Student: The target is a HEPN domain-containing protein, possibly just one domain of it, with this sequence: MRVSPICFSLSGRGRLRDGHMARRHADWLAQARRDLKAARDSLADGNYEWCAFQAQQAAEKALKALLRFHHREIHGHTLVRLLKQIEDIGPIPADLPAMARELDRHYIQPRYPNAFAEGYPGEFYDEETATRCLRYAEEILAFVENRIG

The starting minibinder, 94 residues long, is: DDDARASEAYRELAELRSRLFRTARRLQEVRYQEDEGEDDESLDEELDEITDELDEILRELRELFRRNIGSNKALKSALRTALRMVQSLLFDLQ

Predicted structure:
């Protein structure tokens, strides 16, 4: 006894070509806001590495929301790649790419955290760095929210 | 004893946060490799393992939160932050 509800699933396995999206732009945006809240909480708690990571995650989901708002497929996970796809839609503020590169650095660079931990207070994740990451994520989210309306 | 319960909860949370951070780093590595154009079965297997670990961490965090629902605000806030992080990572994987 098999149920194939049209409103939930149009097909079984192998239907990637149909363009069915599990996430709407509003879902991505709501999660981006939650990640930003979590980043603020991490900063307040002195968890600076968490703040930087969560800031990148918030910005990533915000840019994905904008791509989905314009009915675009999402390709890749770095902010730099996502912004390049957004540039195909329209102009972006001139300072956003530098913010994206900086946030992506904290996403990728902690891949080898011990390389910079020795001899440095807080392993490169001091309050100043975390605050900067949070500010960049807030600016990217604001850009997205202004474009969506 | 409320003090002993809170101390144990902070210790359990610290362990879960450490596991969560390590698992988040594993996910970052896989995502970076995918962005570099790697596309093999071992990355899919690693993503499955990461998803399973995040699901386990989420379950443990929910139980820890449930056991400490009447606790102080600082502990509850820390538990919520960890829960949000796990849920955020799982959101990307679903």
């Amino acid at each position: 006894m098999r149920v194939s509800p049209i409103c939930f699933s149009l097909s079984g396995r192998g239907r990637l070509r149909d363009g069915h999206m599990a996430r709407r732009h509003a879902d991505w945006l709501a999660q981006a806001r939650r990640d930003l809240k979590a980043a603020r909480d991490s900063l307040a708690d002195g968890n600076y590495e968490w703040c930087a990571f969560q800031a990148q995650q918030a910005a990533e989901k915000a840019l994905k929301a904008l791509l989905r708002f314009h009915h675009r497929e999402i390709h890749g996970h770095t902010l730099v790649r996502l912004l390049k796809q957004i540039e195909d839609i329209g102009p972006i503020p001139a300072d956003l790419p530098a913010m994206a590169r900086e946030l992506d650095r904290h996403y990728i660079q902690p891949r080898y955290p011990n390389a910079f931990a020795e001899g440095y207070p807080g392993e490169f994740y001091d309050e100043e760095t975390a605050t900067r990451c949070l500010r960049y994520a807030e600016e990217i989210l604001a850009f997205v929210e202004n474009r969506i309306g | 004893d409320d003090d002993a319960r809170a101390s144990e909860a902070y210790r359990e949370l610290a362990e879960l946060r450490s596991r969560l951070f390590r698992t988040a780093r594993r996910l970052q590595e896989v995502r970076y490799q995918e962005d570099e154009g790697e596309d093999d079965e071992s990355l899919d297997e690693e993503l499955d393992e990461i998803t399973d670990e995040l699901d386990e961490i989420l379950r443990e965090l929910r139980e820890l939160f449930r056991r400490n629902i009447g606790s102080n605000k600082a502990l509850k806030s820390a538990l919520r932050t960890a829960l949000r992080m796990v849920q955020s990572l799982l959101f990307d994987l679903q």

Where does it sit?

Tutor: Its helices 1 and 3 lie against a mostly helical surface, where the target's Trp50, Phe53 and Tyr107 are flanked by charged residues. Every structure and binding verdict here comes from calculation, not experiment.

Student: What happens with p.Ala24Leu/p.Gln28Leu/p.Asp92Glu?

Tutor: This candidate is predicted to improve binding and becomes the template, the design later replacements build on. In helix 1, Leu24 offers target Phe53 a larger hydrophobic side chain, while Leu28 stays against target Tyr107 without glutamine's hydrogen bond. In helix 3, Glu92 keeps the salt bridge to target Lys64 and reaches Trp28. Better packing may explain the gain, but no replacement is isolated.

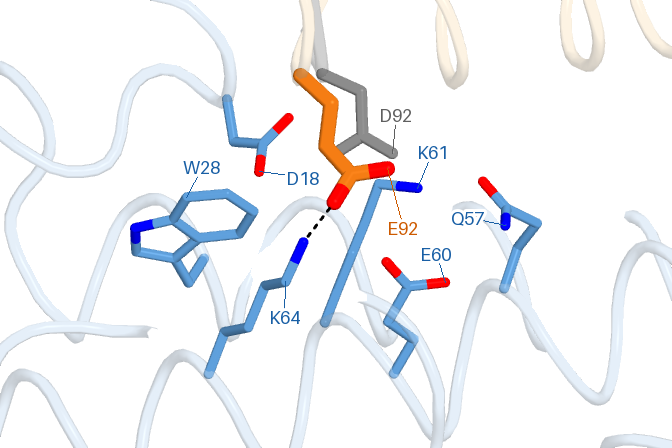
Binder p.Asp92Glu near target Trp28, Glu60 and Lys64, with the old side chain gray, the new one orange and target residues blue. Dashes in these pictures mark polar contacts in a single prediction; the text follows the consensus of the predictions, so the two can differ.

Student: And p.Tyr10Trp/p.Ala78Leu/p.Ala82Met?

Tutor: It comes out ahead in the prediction and is the new template. In helix 3, Leu78 reaches target Trp50, which alanine does not, and Met82 keeps its position's contact with that ring. Burying the indole more fully plausibly helps. Binder position 10 has no stable contact either way.

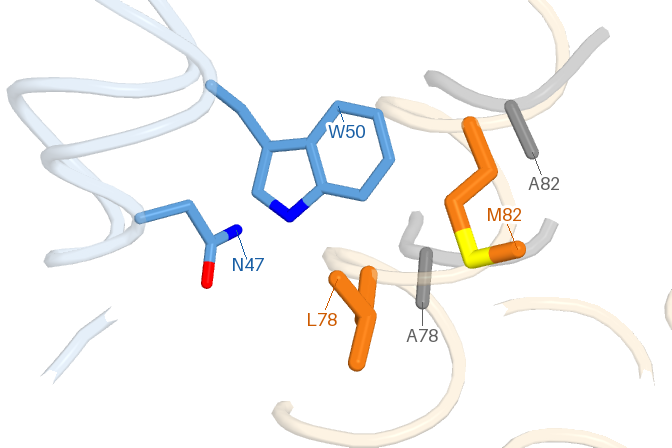
Binder p.Ala78Leu/p.Ala82Met beside target Asn47 and Trp50.

Student: How does p.Arg17Met/p.Arg31Tyr/p.Asp35Trp/p.Thr81Tyr fare?

Tutor: It underperforms badly in silico, so the template stays. Met17 loses the salt bridge to target Glu49, and Tyr81 loses threonine's contacts with target Ser42, Trp50 and Gln54. The binder docks differently, with Tyr31 and Trp35 against target Ile108 and its surroundings. Perhaps the original arrangement cannot accommodate these rings.

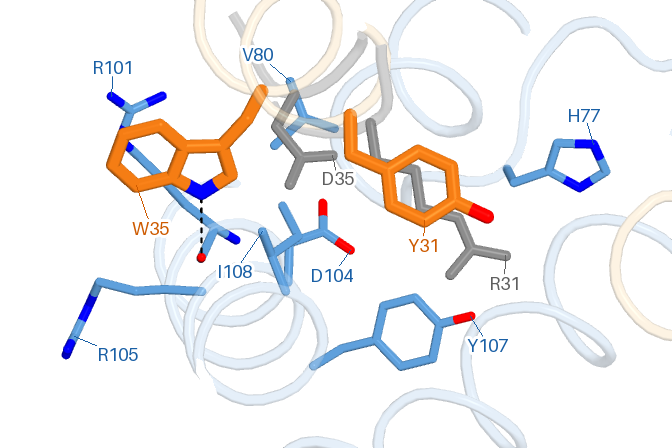
Binder p.Asp35Trp/p.Arg31Tyr near target His77, Arg101 and Ile108, with the old binder laid onto the new pose.

Student: What about p.Leu20Lys/p.Asp48Phe/p.Phe91His?

Tutor: It is predicted to impair binding severely and is dropped. No reliable docking emerges, so only the old contacts offer clues. Binder Leu20 rests on target Trp50, Asp48 in helix 2 pairs with target Arg15, and Phe91 lies against target Trp28 and Lys61. Putting charge or polarity at those packing positions could be costly.

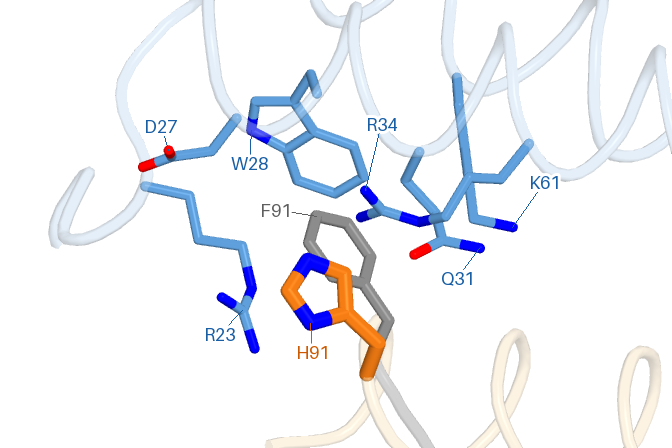
Binder p.Phe91His near target Trp28, Gln31 and Lys61, with the variant laid onto the earlier pose.

Student: Then p.Arg31His/p.Asp44Arg/p.Leu89Glu?

Tutor: The prediction is about level, and the template stands. Binder His31 keeps contact with target His77 but loses arginine's hydrogen bond to Tyr107. Binder Glu89, replacing a leucine that only grazes the target, bonds to that tyrosine instead, possibly compensating. Arg44 makes no lasting contact.

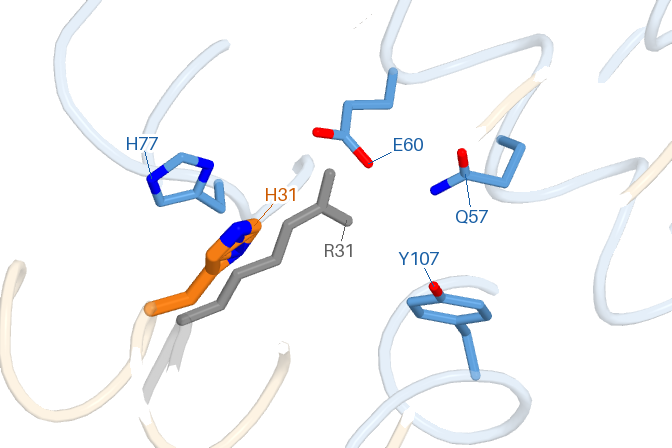
Binder p.Arg31His beside target His77 and Tyr107.

Student: What does p.Ser7Arg/p.Leu20Phe/p.Met85Ser/p.Glu92Ser do?

Tutor: It outperforms the template in silico and takes its place. Binder Phe20 spans target Trp50 and Phe53, where leucine touches only Trp50. Ser85 still meets both rings and adds a hydrogen bond to target Gln54. Ser92 trades the salt bridge with target Lys64 for a hydrogen bond to Lys61, and escapes the like charge of Glu60. Position 7 stays off the interface. Aromatic packing and reduced repulsion may both contribute.

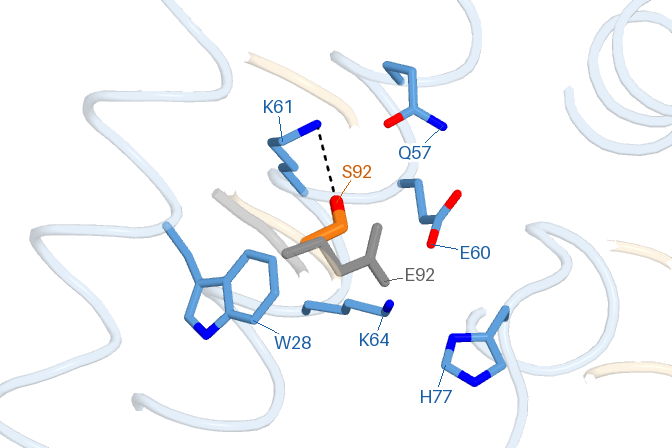
Binder p.Glu92Ser near target Glu60, Lys61 and Lys64.

Student: And p.Leu24Ser/p.Leu78Asp/p.Ser88Thr?

Tutor: That is computed to be strongly unfavorable and is discarded. Ser24 leaves target Phe53, and Asp78 abandons target Trp50 for a hydrogen bond to Asn47. Thr88 preserves serine's bonds to target Asp35 and Lys61, so uncovering the aromatic rings seems the likelier cause.

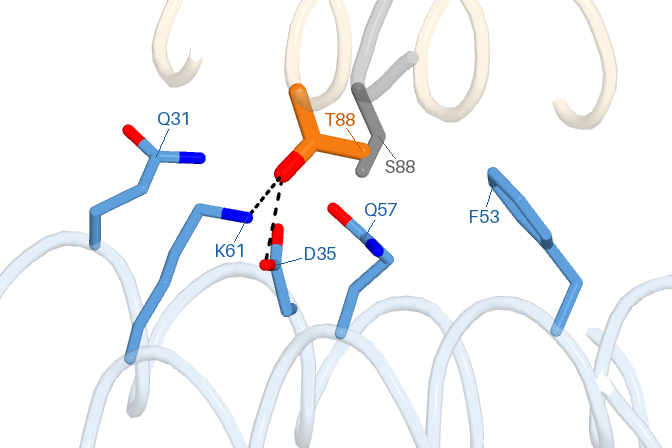
Binder p.Ser88Thr beside target Asp35 and Lys61.

Student: How about p.Glu34Tyr/p.Ser77His/p.Leu78His?

Tutor: It comes out far behind in the prediction, leaving the template in place. Binder His78 loses target Trp50, while binder His77 bonds to target Asp45 rather than Asn47. The pose shifts, and binder Thr81 loses its bond to target Ser42. Position 34 barely participates before or after, so I suspect the histidines fit poorly.

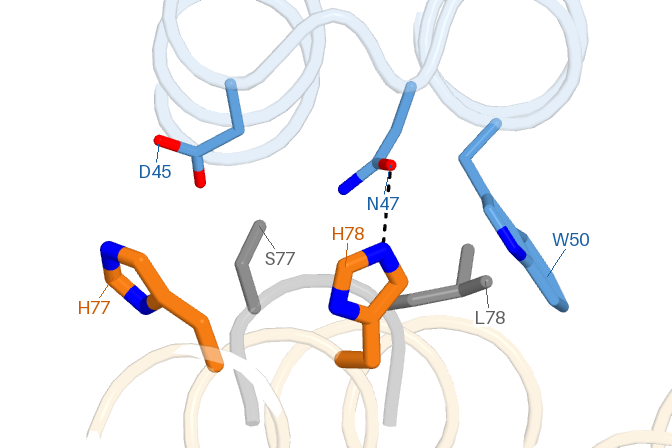
Binder p.Ser77His/p.Leu78His near target Asp45, Asn47 and Trp50.

Student: What comes of p.Arg25Ala/p.Leu28Gln/p.Thr81Ala/p.Ser85Ala?

Tutor: Predicted binding is essentially unchanged, so nothing carries forward. Binder Arg25 has only glancing contacts to lose, and Gln28 regains its bond to the backbone of target Tyr107. Ala81 and Ala85 give up side-chain hydrogen bonds to target Gln54 but still touch Trp50. A close fit may matter more here than the hydroxyls.

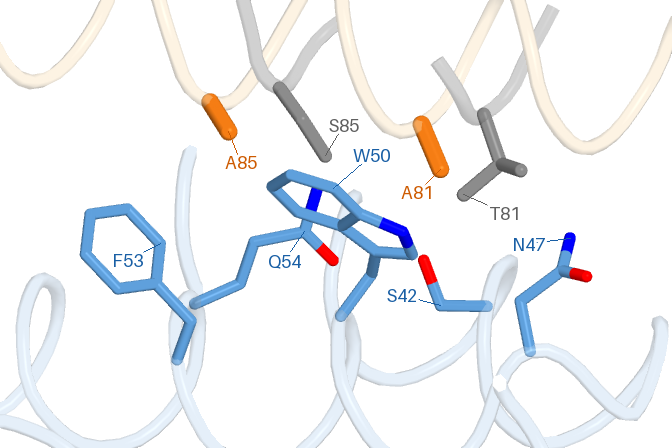
Binder p.Thr81Ala/p.Ser85Ala near target Trp50, Phe53 and Gln54.

Student: And p.Phe21Glu/p.Glu29Arg/p.Ser88Ala/p.Ser92Asp?

Tutor: It roughly ties in silico, and the template remains. Glu21 comes off target Trp50, Arg29 loses the salt bridge to target Arg111, and Ala88 loses the bond to target Asp35. Asp92 pairs with target Lys64 and bonds to His20, though it sits near Glu60. Either those gains offset the losses, or the lost contacts matter little.

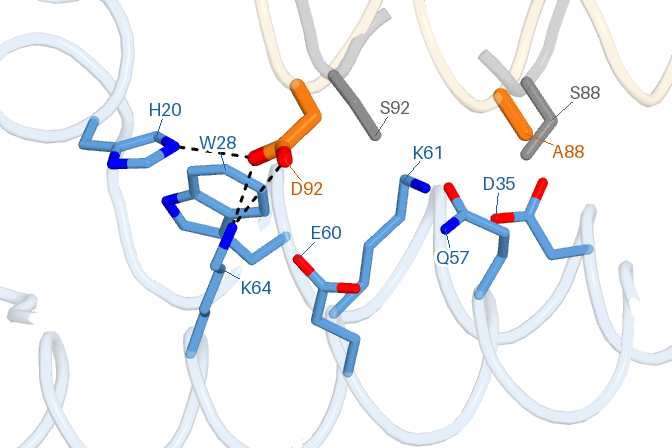
Binder p.Ser92Asp/p.Ser88Ala near target His20, Asp35 and Lys64.

Student: What about p.Thr81Ile/p.Arg84Asn/p.Ser88Ala?

Tutor: It is predicted to impair binding greatly and is not kept. Ile81 still touches target Trp50 but loses the hydrogen bonds to Ser42 and Gln54. Asn84 loses the salt bridge to target Asp41 and the contact with Ala38. Ala88 again releases target Asp35, a change tolerated in the previous candidate, so suspicion falls on crowding at 81 or lost contact at 84.

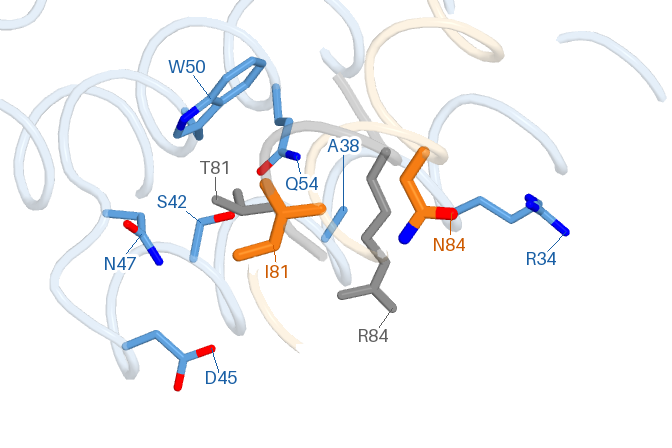
Binder p.Thr81Ile/p.Arg84Asn near target Ala38, Ser42 and Gln54.

Student: How does p.Leu24Phe/p.Glu29Tyr/p.Ser77Thr/p.Leu78Glu do?

Tutor: It underperforms in silico, so the template holds. Phe24 adds target Tyr107 to its Phe53 contact, but Tyr29 loses target Arg111 and Thr77 loses target Asn47. Glu78 hydrogen-bonds to target Trp50 instead of packing against it, probably a poor exchange for hydrophobic cover.

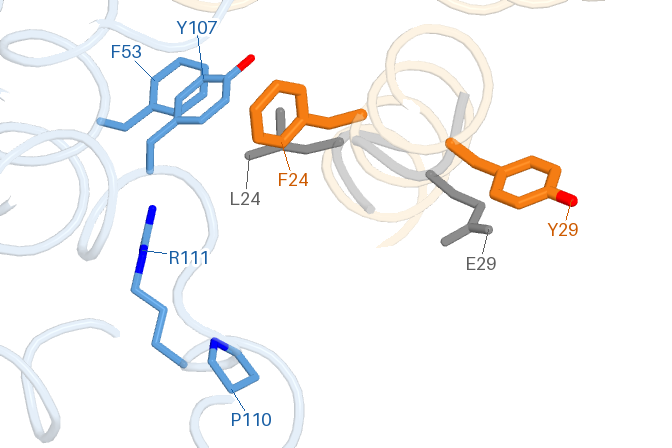
Binder p.Leu24Phe/p.Glu29Tyr near target Phe53, Tyr107 and Arg111.

Student: And p.Arg25Ala/p.Arg31Trp/p.Thr81Ala?

Tutor: There is little predicted difference despite a shifted pose, and the template is retained. Ala25 makes no stable contact, and binder Trp31 rests on target His77 without arginine's bond to Tyr107. Ala81 again keeps target Trp50 and a backbone bond to Gln54, suggesting that a small residue suffices there.

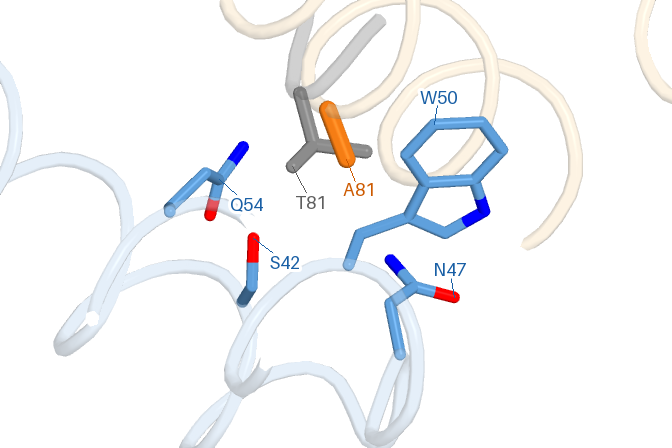
Binder p.Thr81Ala near target Ser42, Trp50 and Gln54.

Student: What happens with p.Glu29Asp/p.Glu34Ile/p.Arg84Leu/p.Phe91Tyr?

Tutor: It is computed to be about neutral and is not adopted. Asp29 loses target Arg111, and Ile34 makes no stable contact. Leu84 keeps target Ala38 without the Asp41 salt bridge, so that bridge looks dispensable. Tyr91 preserves packing with target Trp28 and bonds to Arg23. The pose shifts and binder Leu78 leaves target Trp50, a loss that new hydrogen bonds may offset.

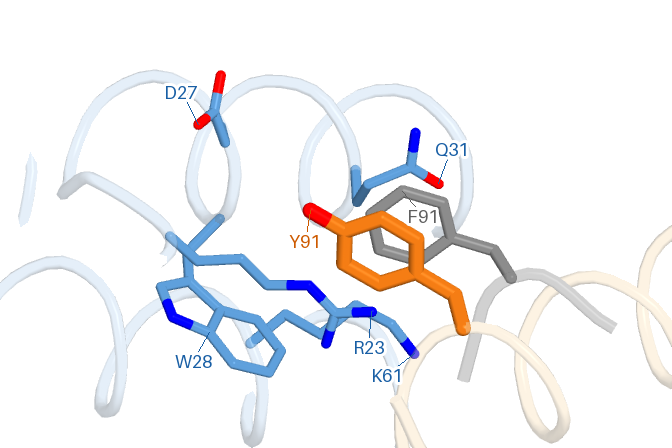
Binder p.Phe91Tyr near target Arg23, Trp28 and Lys61.

Student: And p.Ser77Arg/p.Leu78Tyr/p.Thr81Ile/p.Phe91Ile?

Tutor: It comes out behind in the prediction and is set aside. Arg77 forms a salt bridge with target Asp45, and Tyr78 touches target Trp50, but the pose shifts. Ile81 again loses the bonds to target Ser42 and Gln54, and Ile91 no longer reaches target Trp28. Extra bulk around 81 and the missing ring at 91 are plausible causes.

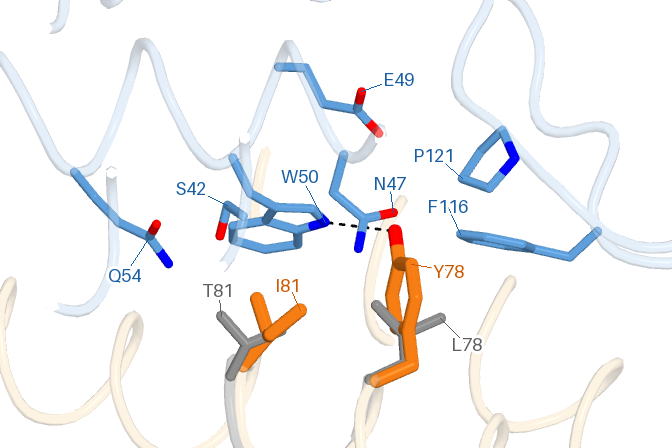
Binder p.Thr81Ile/p.Leu78Tyr near target Ser42, Asn47 and Trp50, with the old binder laid onto the new pose.

Student: Which design is best overall?

Tutor: The template made by p.Ser7Arg/p.Leu20Phe/p.Met85Ser/p.Glu92Ser, which also carries Trp10, Leu24, Leu28, Leu78 and Met82. It comes out far ahead of the start in the prediction, with a confidently modelled interface. Its sequence is: DDDARAREAWRELAELRSRFFRTLRRLLEVRYQEDEGEDDESLDEELDEITDELDEILRELRELFRRNIGSNKALKSLLRTMLRSVQSLLFSLQ

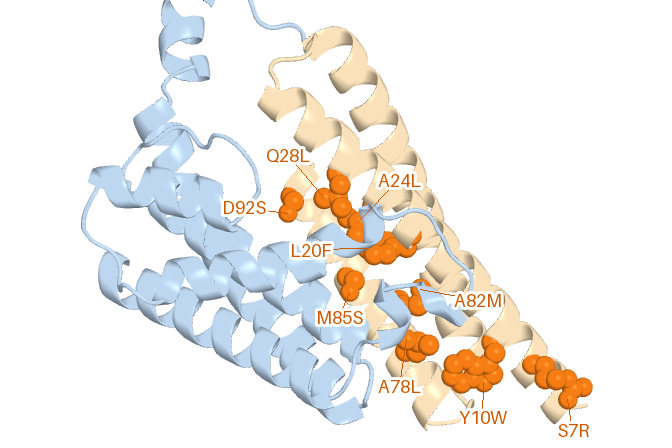
The whole final complex, with the target pale blue, the binder pale orange and side chains that differ from the start as orange spheres.

Student: So what does this target want from a binder?

Tutor: The predictions favor hydrophobic cover over target Trp50 and Phe53, supplied by binder Phe20, Leu24, Leu78 and Met82. They favor small residues at binder positions 81 and 85, phenylalanine or tyrosine at 91 against target Trp28, and perhaps a side chain at 84 that reaches target Ala38. Serine suits 92 beside target Lys61, though acidic residues are tolerated, and positions 25, 29 and 31 appear permissive.

The predictions argue against lysine at binder position 20, serine at 24, polar or charged residues at 78, and anything bulkier than threonine at 81. Because the replacements come in groups, these preferences remain inferences.